Interviewer: A proline on a strand of the target, a DUF2190 family protein from Helicobacter, lies beneath our 66-residue minibinder.

The target reads: MFQDEVRATQALGVAGEPSKAIHSYYNTFAGLASDDNVKFGGFVFSSTDANAKEFEAVGANGGNILGICIKDRAFYGNGVSAAVPKGMPITICNAGNVYIETEKVAKRGQSVEVDTTTGEVTFADAAGANASGWYVVVGNATAAKGVIEISTAKL

The starting binder reads: SSKPMSEEEIRAFAEEFAKNNLGLSKKDLMFAAYDAFRAAGNDSPDQAAAFIKLAIDFRDEFRKQQ

Co-folded model of the target and the binder:
Amino acid sequence: MFQDEVRATQALGVAGEPSKAIHSYYNTFAGLASDDNVKFGGFVFSSTDANAKEFEAVGANGGNILGICIKDRAFYGNGVSAAVPKGMPITICNAGNVYIETEKVAKRGQSVEVDTTTGEVTFADAAGANASGWYVVVGNATAAKGVIEISTAKL
Amino acid sequence: SSKPMSEEEIRAFAEEFAKNNLGLSKKDLMFAAYDAFRAAGNDSPDQAAAFIKLAIDFRDEFRKQQ
């Protein structure tokens, strides 16, 4: 039974109205920080070491882009450094919406570009050779250091 | 603070850890192994990585035997 007909929610929605849930989804998997360049909110890459296990991840001098190292465990705490020590297990997000910090201007809809050698993130109006598969959802107004939201869902 | 272990000690620790945690997913095993390695008083990055790799290998080996 409905709670109250006068207060009935918009259960069916309005045709053509976007839903944030369509653009918010998460896929995560475990990795092992295998260099000193991994950080929370940073991109991580497959290891190019010939002896590397498939779960090894690096923050620079990498192969394929794996995703973003995220904080999904309570044990990290809010005051924990952004740096991830080598040998630490990490959670890698390759689908979803994530906040990252940048000192560059990022505008809604831009492609997030990542240099796998340096780990440097840049933003471009069209996906280029270094496209990560992530896009800016909520950008920043200035080049000052700040947090933006990015997503694997193209706007 | 750091307490280095021999290669033999790391392997033995990893084998016993994996044996006692066969039911964990790979992700949960990695995080639990990291915590156990640090609780044993060793915070060497290279040894922590070696321990976790060995624990995963032993866990996978033991699961094949079941």

How do they meet?

Designer: The structures and outcomes here are all computed predictions about the interface, not measurements. That proline, Pro89, is covered by the binder's Met30, Phe31 and Tyr34 from helix 2 and Ile52 from helix 3. Nearby, the target offers hydrophobic Leu32 and Phe55, with charged residues around them.

Interviewer: What does Lys26→Arg/Lys27→Ala/Met30→Lys/Phe31→Met do in the binder's helix 2?

Designer: It is predicted to weaken binding greatly. The variant has no reliable pose, so I can only infer why: alanine gives up Lys27's salt bridge to target Asp72, and lysine brings charge where Met30 lies against target Leu32 and Phe55.

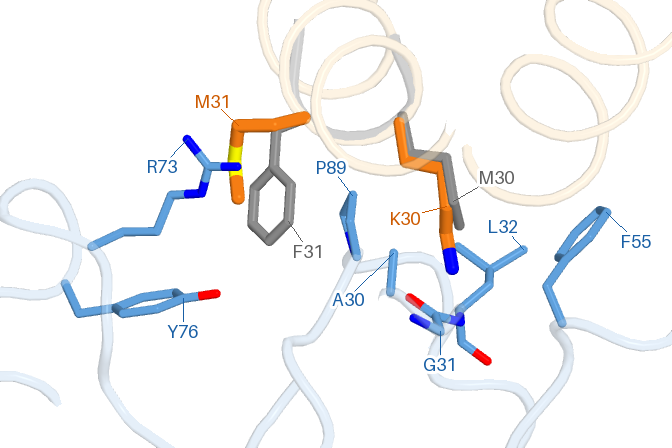
Phe31→Met/Met30→Lys, overlaid on the earlier pose near target Phe55 and Pro89, with old side chains gray, new ones orange and target residues blue. Dashes in these pictures mark polar contacts in a single prediction; some don't hold up in repeat predictions, and the text doesn't count them.

Interviewer: And Phe31→Glu/Tyr34→Asn/Lys53→Val/Ile56→Tyr?

Designer: Predicted binding is far weaker, and the placement is uncertain. Polar side chains replace the rings over target Pro89, while valine cannot keep binder Lys53's salt bridge to target Glu56. Either could contribute.

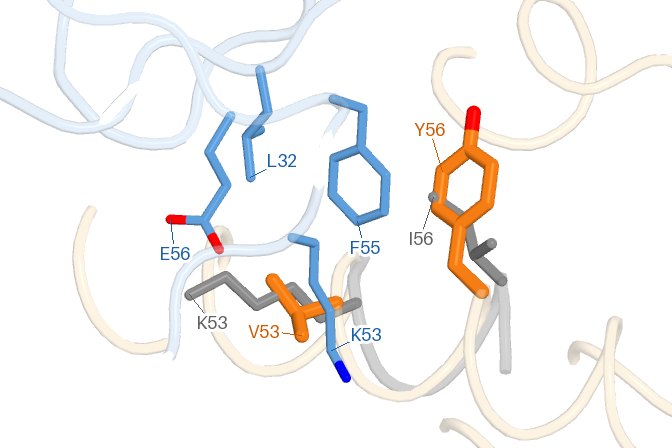
Lys53→Val/Ile56→Tyr beside target Leu32, Lys53, Phe55 and Glu56.

Interviewer: What about Tyr34→Lys/Ile56→Met?

Designer: That should weaken binding sharply, by the prediction, though no dependable pose emerges. In the incumbent, our best design so far, Tyr34 lies across target Gly87, Met88 and Pro89, and Ile56 meets target Phe55. More flexible side chains may cover those surfaces poorly.

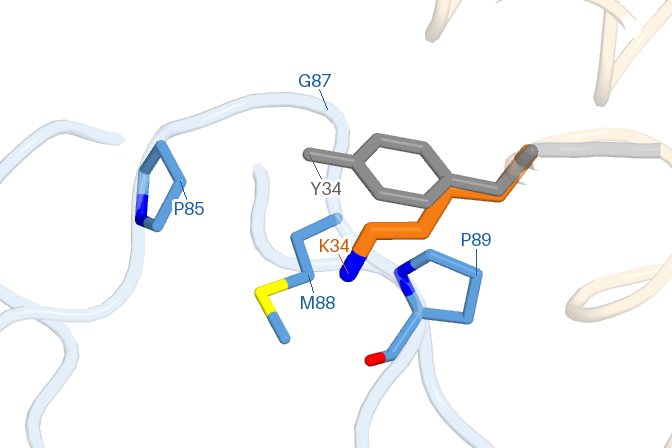
Tyr34→Lys, overlaid on the earlier pose near target Gly87, Met88 and Pro89.

Interviewer: How does Met30→Asp/Pro45→Gly/Asp46→Glu/Asp57→Leu fare?

Designer: Computed binding weakens greatly, with the arrangement unresolved. Aspartate is probably costly to bury in Met30's hydrophobic spot. The edits also remove Pro45, which rests on target Lys86, and the charge pairing Asp57 with target Lys53.

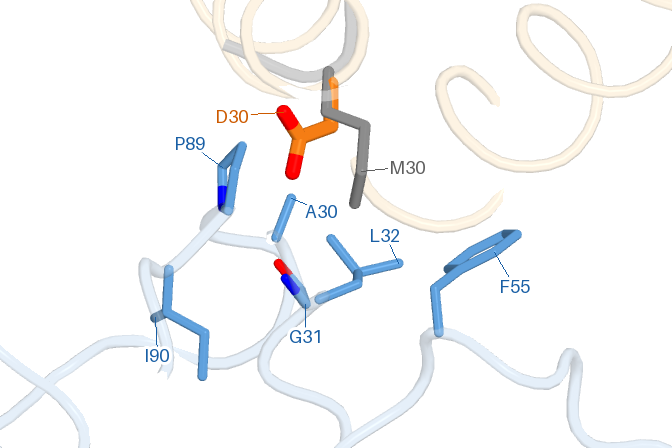
Met30→Asp, overlaid on the earlier pose near target Leu32, Phe55 and Pro89.

Interviewer: And Glu15→Arg/Glu16→Asp, in helix 1?

Designer: This pair is predicted to strengthen binding, and the variant becomes the incumbent. Neither position touches the target consistently before or after, so the contacts don't explain the gain.

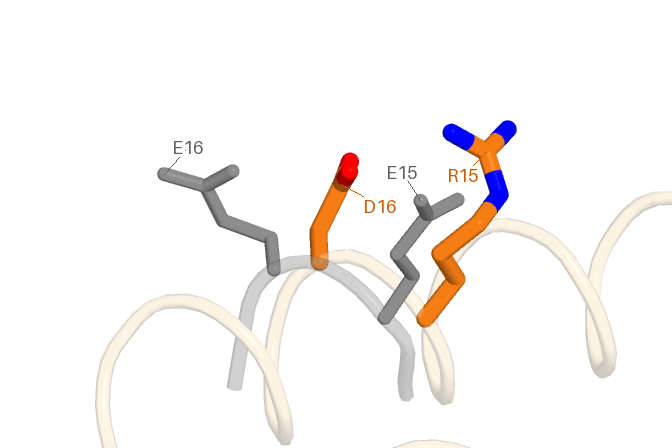
Glu15→Arg/Glu16→Asp, with no target residue near enough to draw.

Interviewer: From there, what does Lys27→Tyr/Phe31→Met do?

Designer: It weakens modelled binding substantially. Tyr27 still meets target Ala30, but a hydrogen bond replaces the salt bridge to target Asp72. Phe31 reaches target Arg73, Tyr76, Pro89 and Ile90, whereas methionine keeps only Pro89. Losing the charge, the broad ring or both may be responsible.

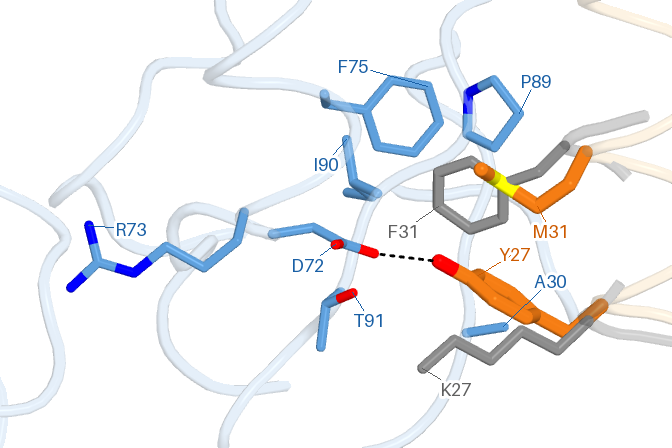
Lys27→Tyr/Phe31→Met beside target Ala30, Asp72, Arg73 and Pro89.

Interviewer: What about Lys27→Tyr/Met30→Lys/Asp46→Asn/Asp57→Glu?

Designer: Much weaker binding is predicted, without a trustworthy pose. Position 30 again takes a charge, and the neutral replacements at 27 and 46 cannot form salt bridges with target Asp72 and Lys86. Their separate costs are unknown.

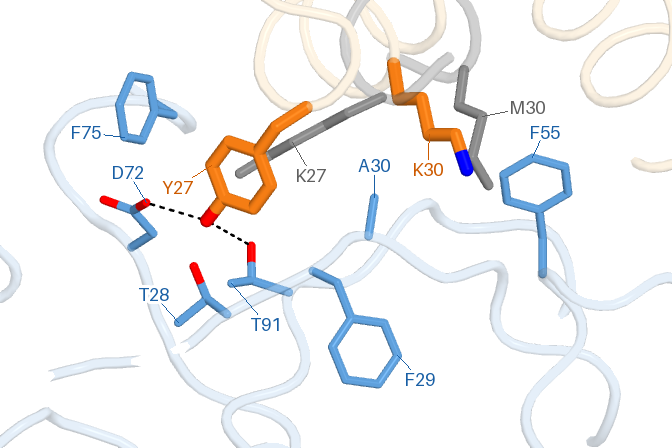
Met30→Lys/Lys27→Tyr near target Ala30, Phe55 and Asp72.

Interviewer: And Lys27→Val/Ile56→Ala?

Designer: Binding is expected to weaken markedly. Val27 stays against target Ala30 and Ala56 against target Phe55, but the salt bridge to target Asp72 disappears. That loss may matter, as may the smaller surface alanine offers an aromatic ring.

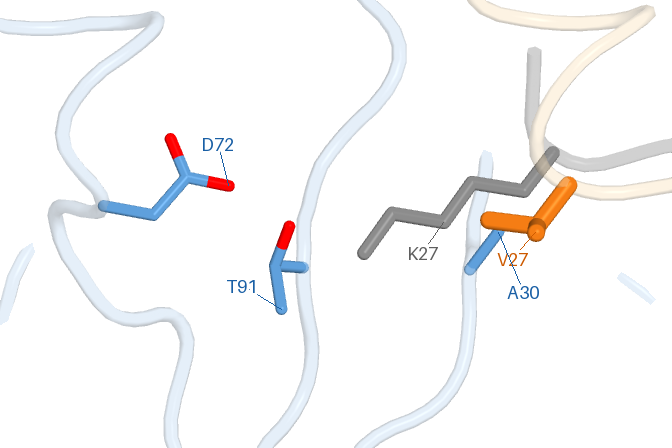
Lys27→Val beside target Ala30, Asp72 and Thr91.

Interviewer: What happens with Tyr34→Arg/Ala49→Thr/Ile52→Glu/Asp57→Gly?

Designer: Predicted binding falls steeply, and the binder cannot be placed reliably. Tyr34 and Ile52 both cover target Pro89, where charges seem ill suited. Glycine also removes the partner of target Lys53 and may loosen helix 3.

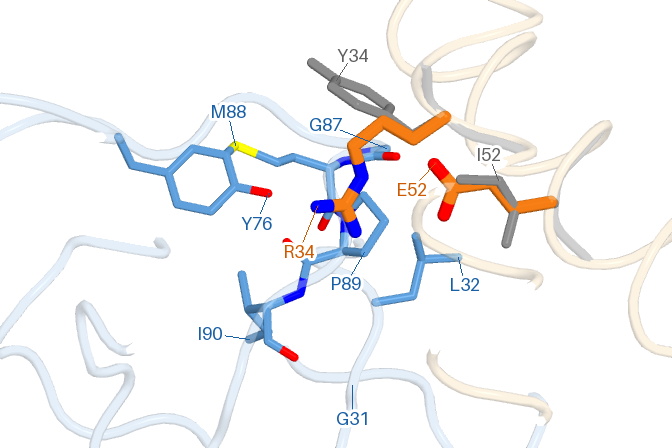
Tyr34→Arg/Ile52→Glu, overlaid on the earlier pose near target Leu32, Met88 and Pro89.

Interviewer: And Ala49→Val/Ile56→Val?

Designer: These helix 3 edits are predicted to strengthen binding greatly, and both carry forward. Ala49 only grazes target Leu32 and Gly87, while valine settles against target Lys86. Val56 keeps the contact with target Phe55, and binder Lys53 gains a hydrogen bond to the backbone of target Asn51. Val49 plausibly fills spare room, though neither edit is tested alone.

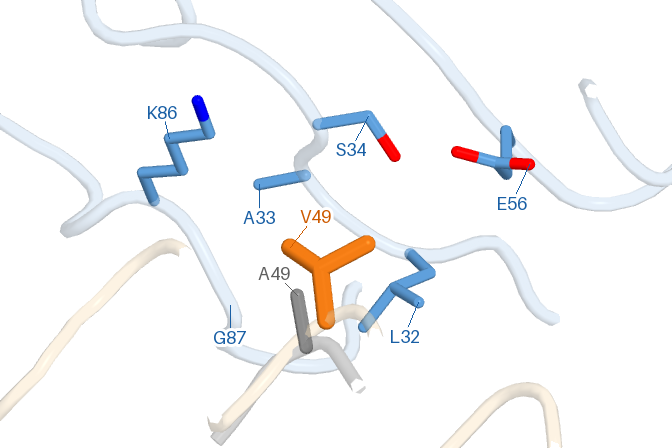
Ala49→Val beside target Leu32, Lys86 and Gly87.

Interviewer: How does Ile10→Leu/Lys26→Gln/Ser44→Asp/Ala48→Ser compare?

Designer: Computed binding strengthens, making this the incumbent. Where Ala48 merely brushes target Gly87, serine sits against it and hydrogen bonds to its backbone, which a glycine leaves accessible. That may outweigh losing Lys26's salt bridge to target Glu54, but the credit is uncertain. Position 10 in helix 1 and position 44 in a loop make no lasting target contact either way.

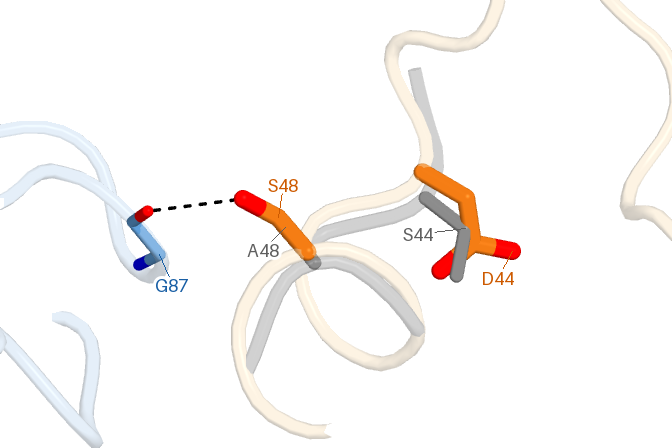
Ala48→Ser/Ser44→Asp with target Gly87.

Interviewer: What about Lys27→Leu/Asp46→Thr/Val49→Leu/Lys53→Leu?

Designer: The prediction is a large weakening of binding. Leu27 keeps target Ala30, and the other leucines reach additional target residues. However, the salt bridges from Asp46 to target Lys86 and from binder Lys53 to target Glu56 vanish, and Ser48 fits less closely against target Gly87. Added hydrophobic contact apparently cannot compensate.

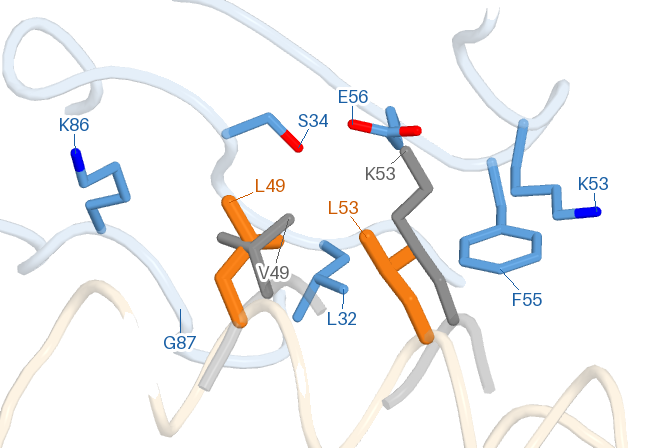
Lys53→Leu/Val49→Leu near target Leu32, Glu56 and Lys86.

Interviewer: And Met30→Gly/Phe31→Trp/Ser48→Gln/Asp57→Glu?

Designer: Modelled binding is far weaker. Met30 spans target Gly31, Leu32, Phe55 and Pro89, while glycine scarcely reaches the proline, probably leaving a hollow. Trp31 exchanges target Ile90 for Met88, Gln48 loses the backbone hydrogen bond, and binder Ile52 comes off Pro89. Glu57 does preserve the salt bridge to target Lys53.

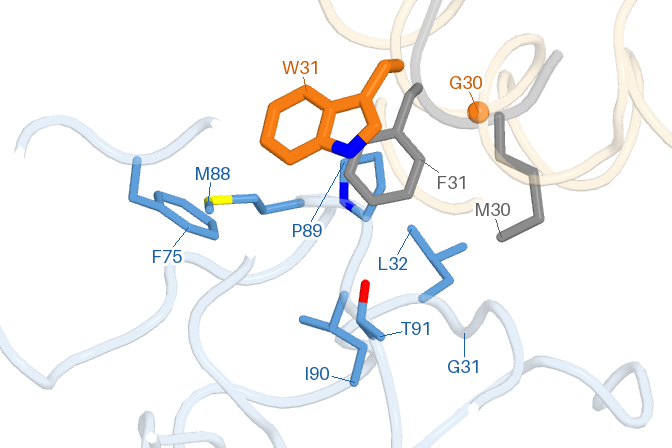
Phe31→Trp/Met30→Gly beside target Leu32, Met88, Pro89 and Ile90.

Interviewer: What does Phe31→Tyr/Pro45→Leu/Asp46→Pro/Val49→Arg do?

Designer: It is predicted to weaken binding severely, despite new polar contacts. Tyr31 hydrogen bonds to target Thr91, and Arg49 engages target Ser34 and Glu56. But Leu45 shifts from target Lys86 to Pro85, and that lysine loses its Asp46 partner while gaining a positive neighbor in Arg49. Binder Tyr34 and Ser48 also lose their packing against target Gly87. Disturbing this region probably outweighs the gains.

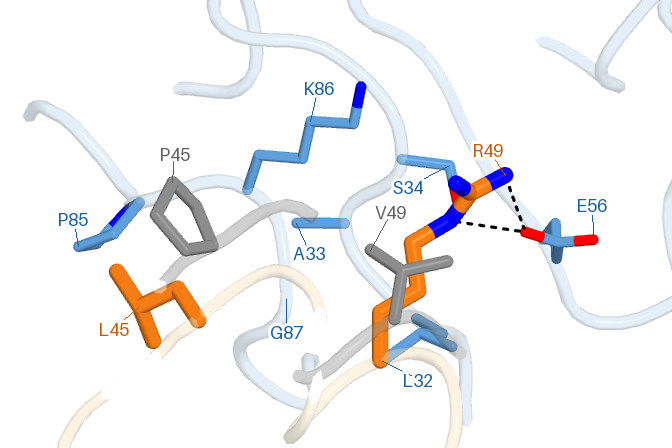
Val49→Arg/Pro45→Leu near target Ser34, Glu56, Pro85 and Lys86.

Interviewer: How about Tyr34→Leu/Ile52→Val?

Designer: Expected binding weakens greatly. Leu34 retains target Met88 and Pro89 but misses Gly87, and Val52 retains target Leu32 but misses Pro89. Binder Phe31 also loses target Ile90, and Ser48 loses its hold on Gly87. Size and shape seem to matter here beyond hydrophobicity.

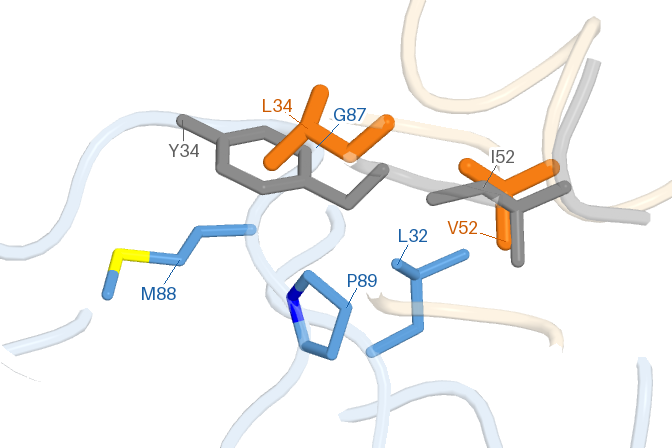
Tyr34→Leu/Ile52→Val beside target Leu32, Gly87, Met88 and Pro89.

Interviewer: And Phe31→Ala/Ser48→Glu/Ile52→Val/Asp57→Glu?

Designer: Binding comes out much weaker in the prediction, with no convincing pose. Shrinking Phe31 and Ile52 would likely uncover target Pro89, and glutamate lacks the hydroxyl that Ser48 offers target Gly87.

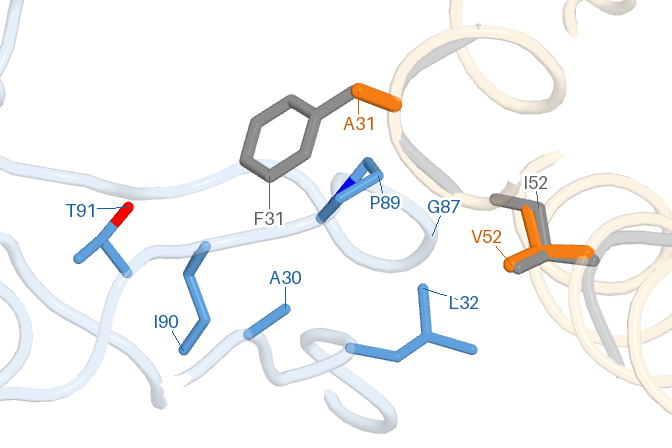
Phe31→Ala/Ile52→Val, overlaid on the earlier pose near target Leu32, Pro89 and Ile90.

Interviewer: Which design is best overall?

Designer: The one carrying Ile10→Leu/Glu15→Arg/Glu16→Asp/Lys26→Gln/Ser44→Asp/Ala48→Ser/Ala49→Val/Ile56→Val. It is predicted to bind far more strongly than the start, with a confidently modelled interface.

Its sequence is: SSKPMSEEELRAFARDFAKNNLGLSQKDLMFAAYDAFRAAGNDDPDQSVAFIKLAVDFRDEFRKQQ

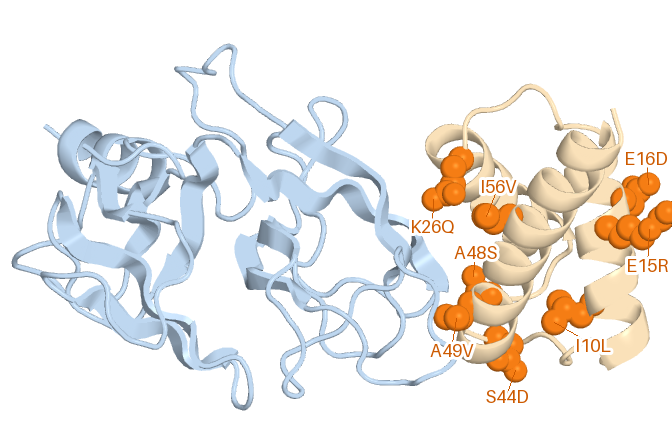
The final complex, with the target pale blue, the binder pale orange and side chains that differ from the start as orange spheres.

Interviewer: So what does this target want from a binder?

Designer: The predictions favor a fitted hydrophobic cover over target Pro89, Leu32 and Phe55: methionine at binder position 30, phenylalanine at 31, tyrosine at 34 and isoleucine at 52, with compact valines at 49 and 56. Beside it, they favor a small hydrogen bonder, Ser48, at the backbone of target Gly87, with Pro45 against target Lys86 and Lys27 against target Ala30.

Around the rim, they favor complementary charges: binder Asp46 with target Lys86, binder Lys53 with target Glu56, and binder Asp57 with target Lys53. They disfavor charging or shrinking the residues over Pro89, trading those salt bridges for hydrophobic bulk, and placing positive charge beside Lys86. Because the edits come in groups, each single-position preference remains an inference.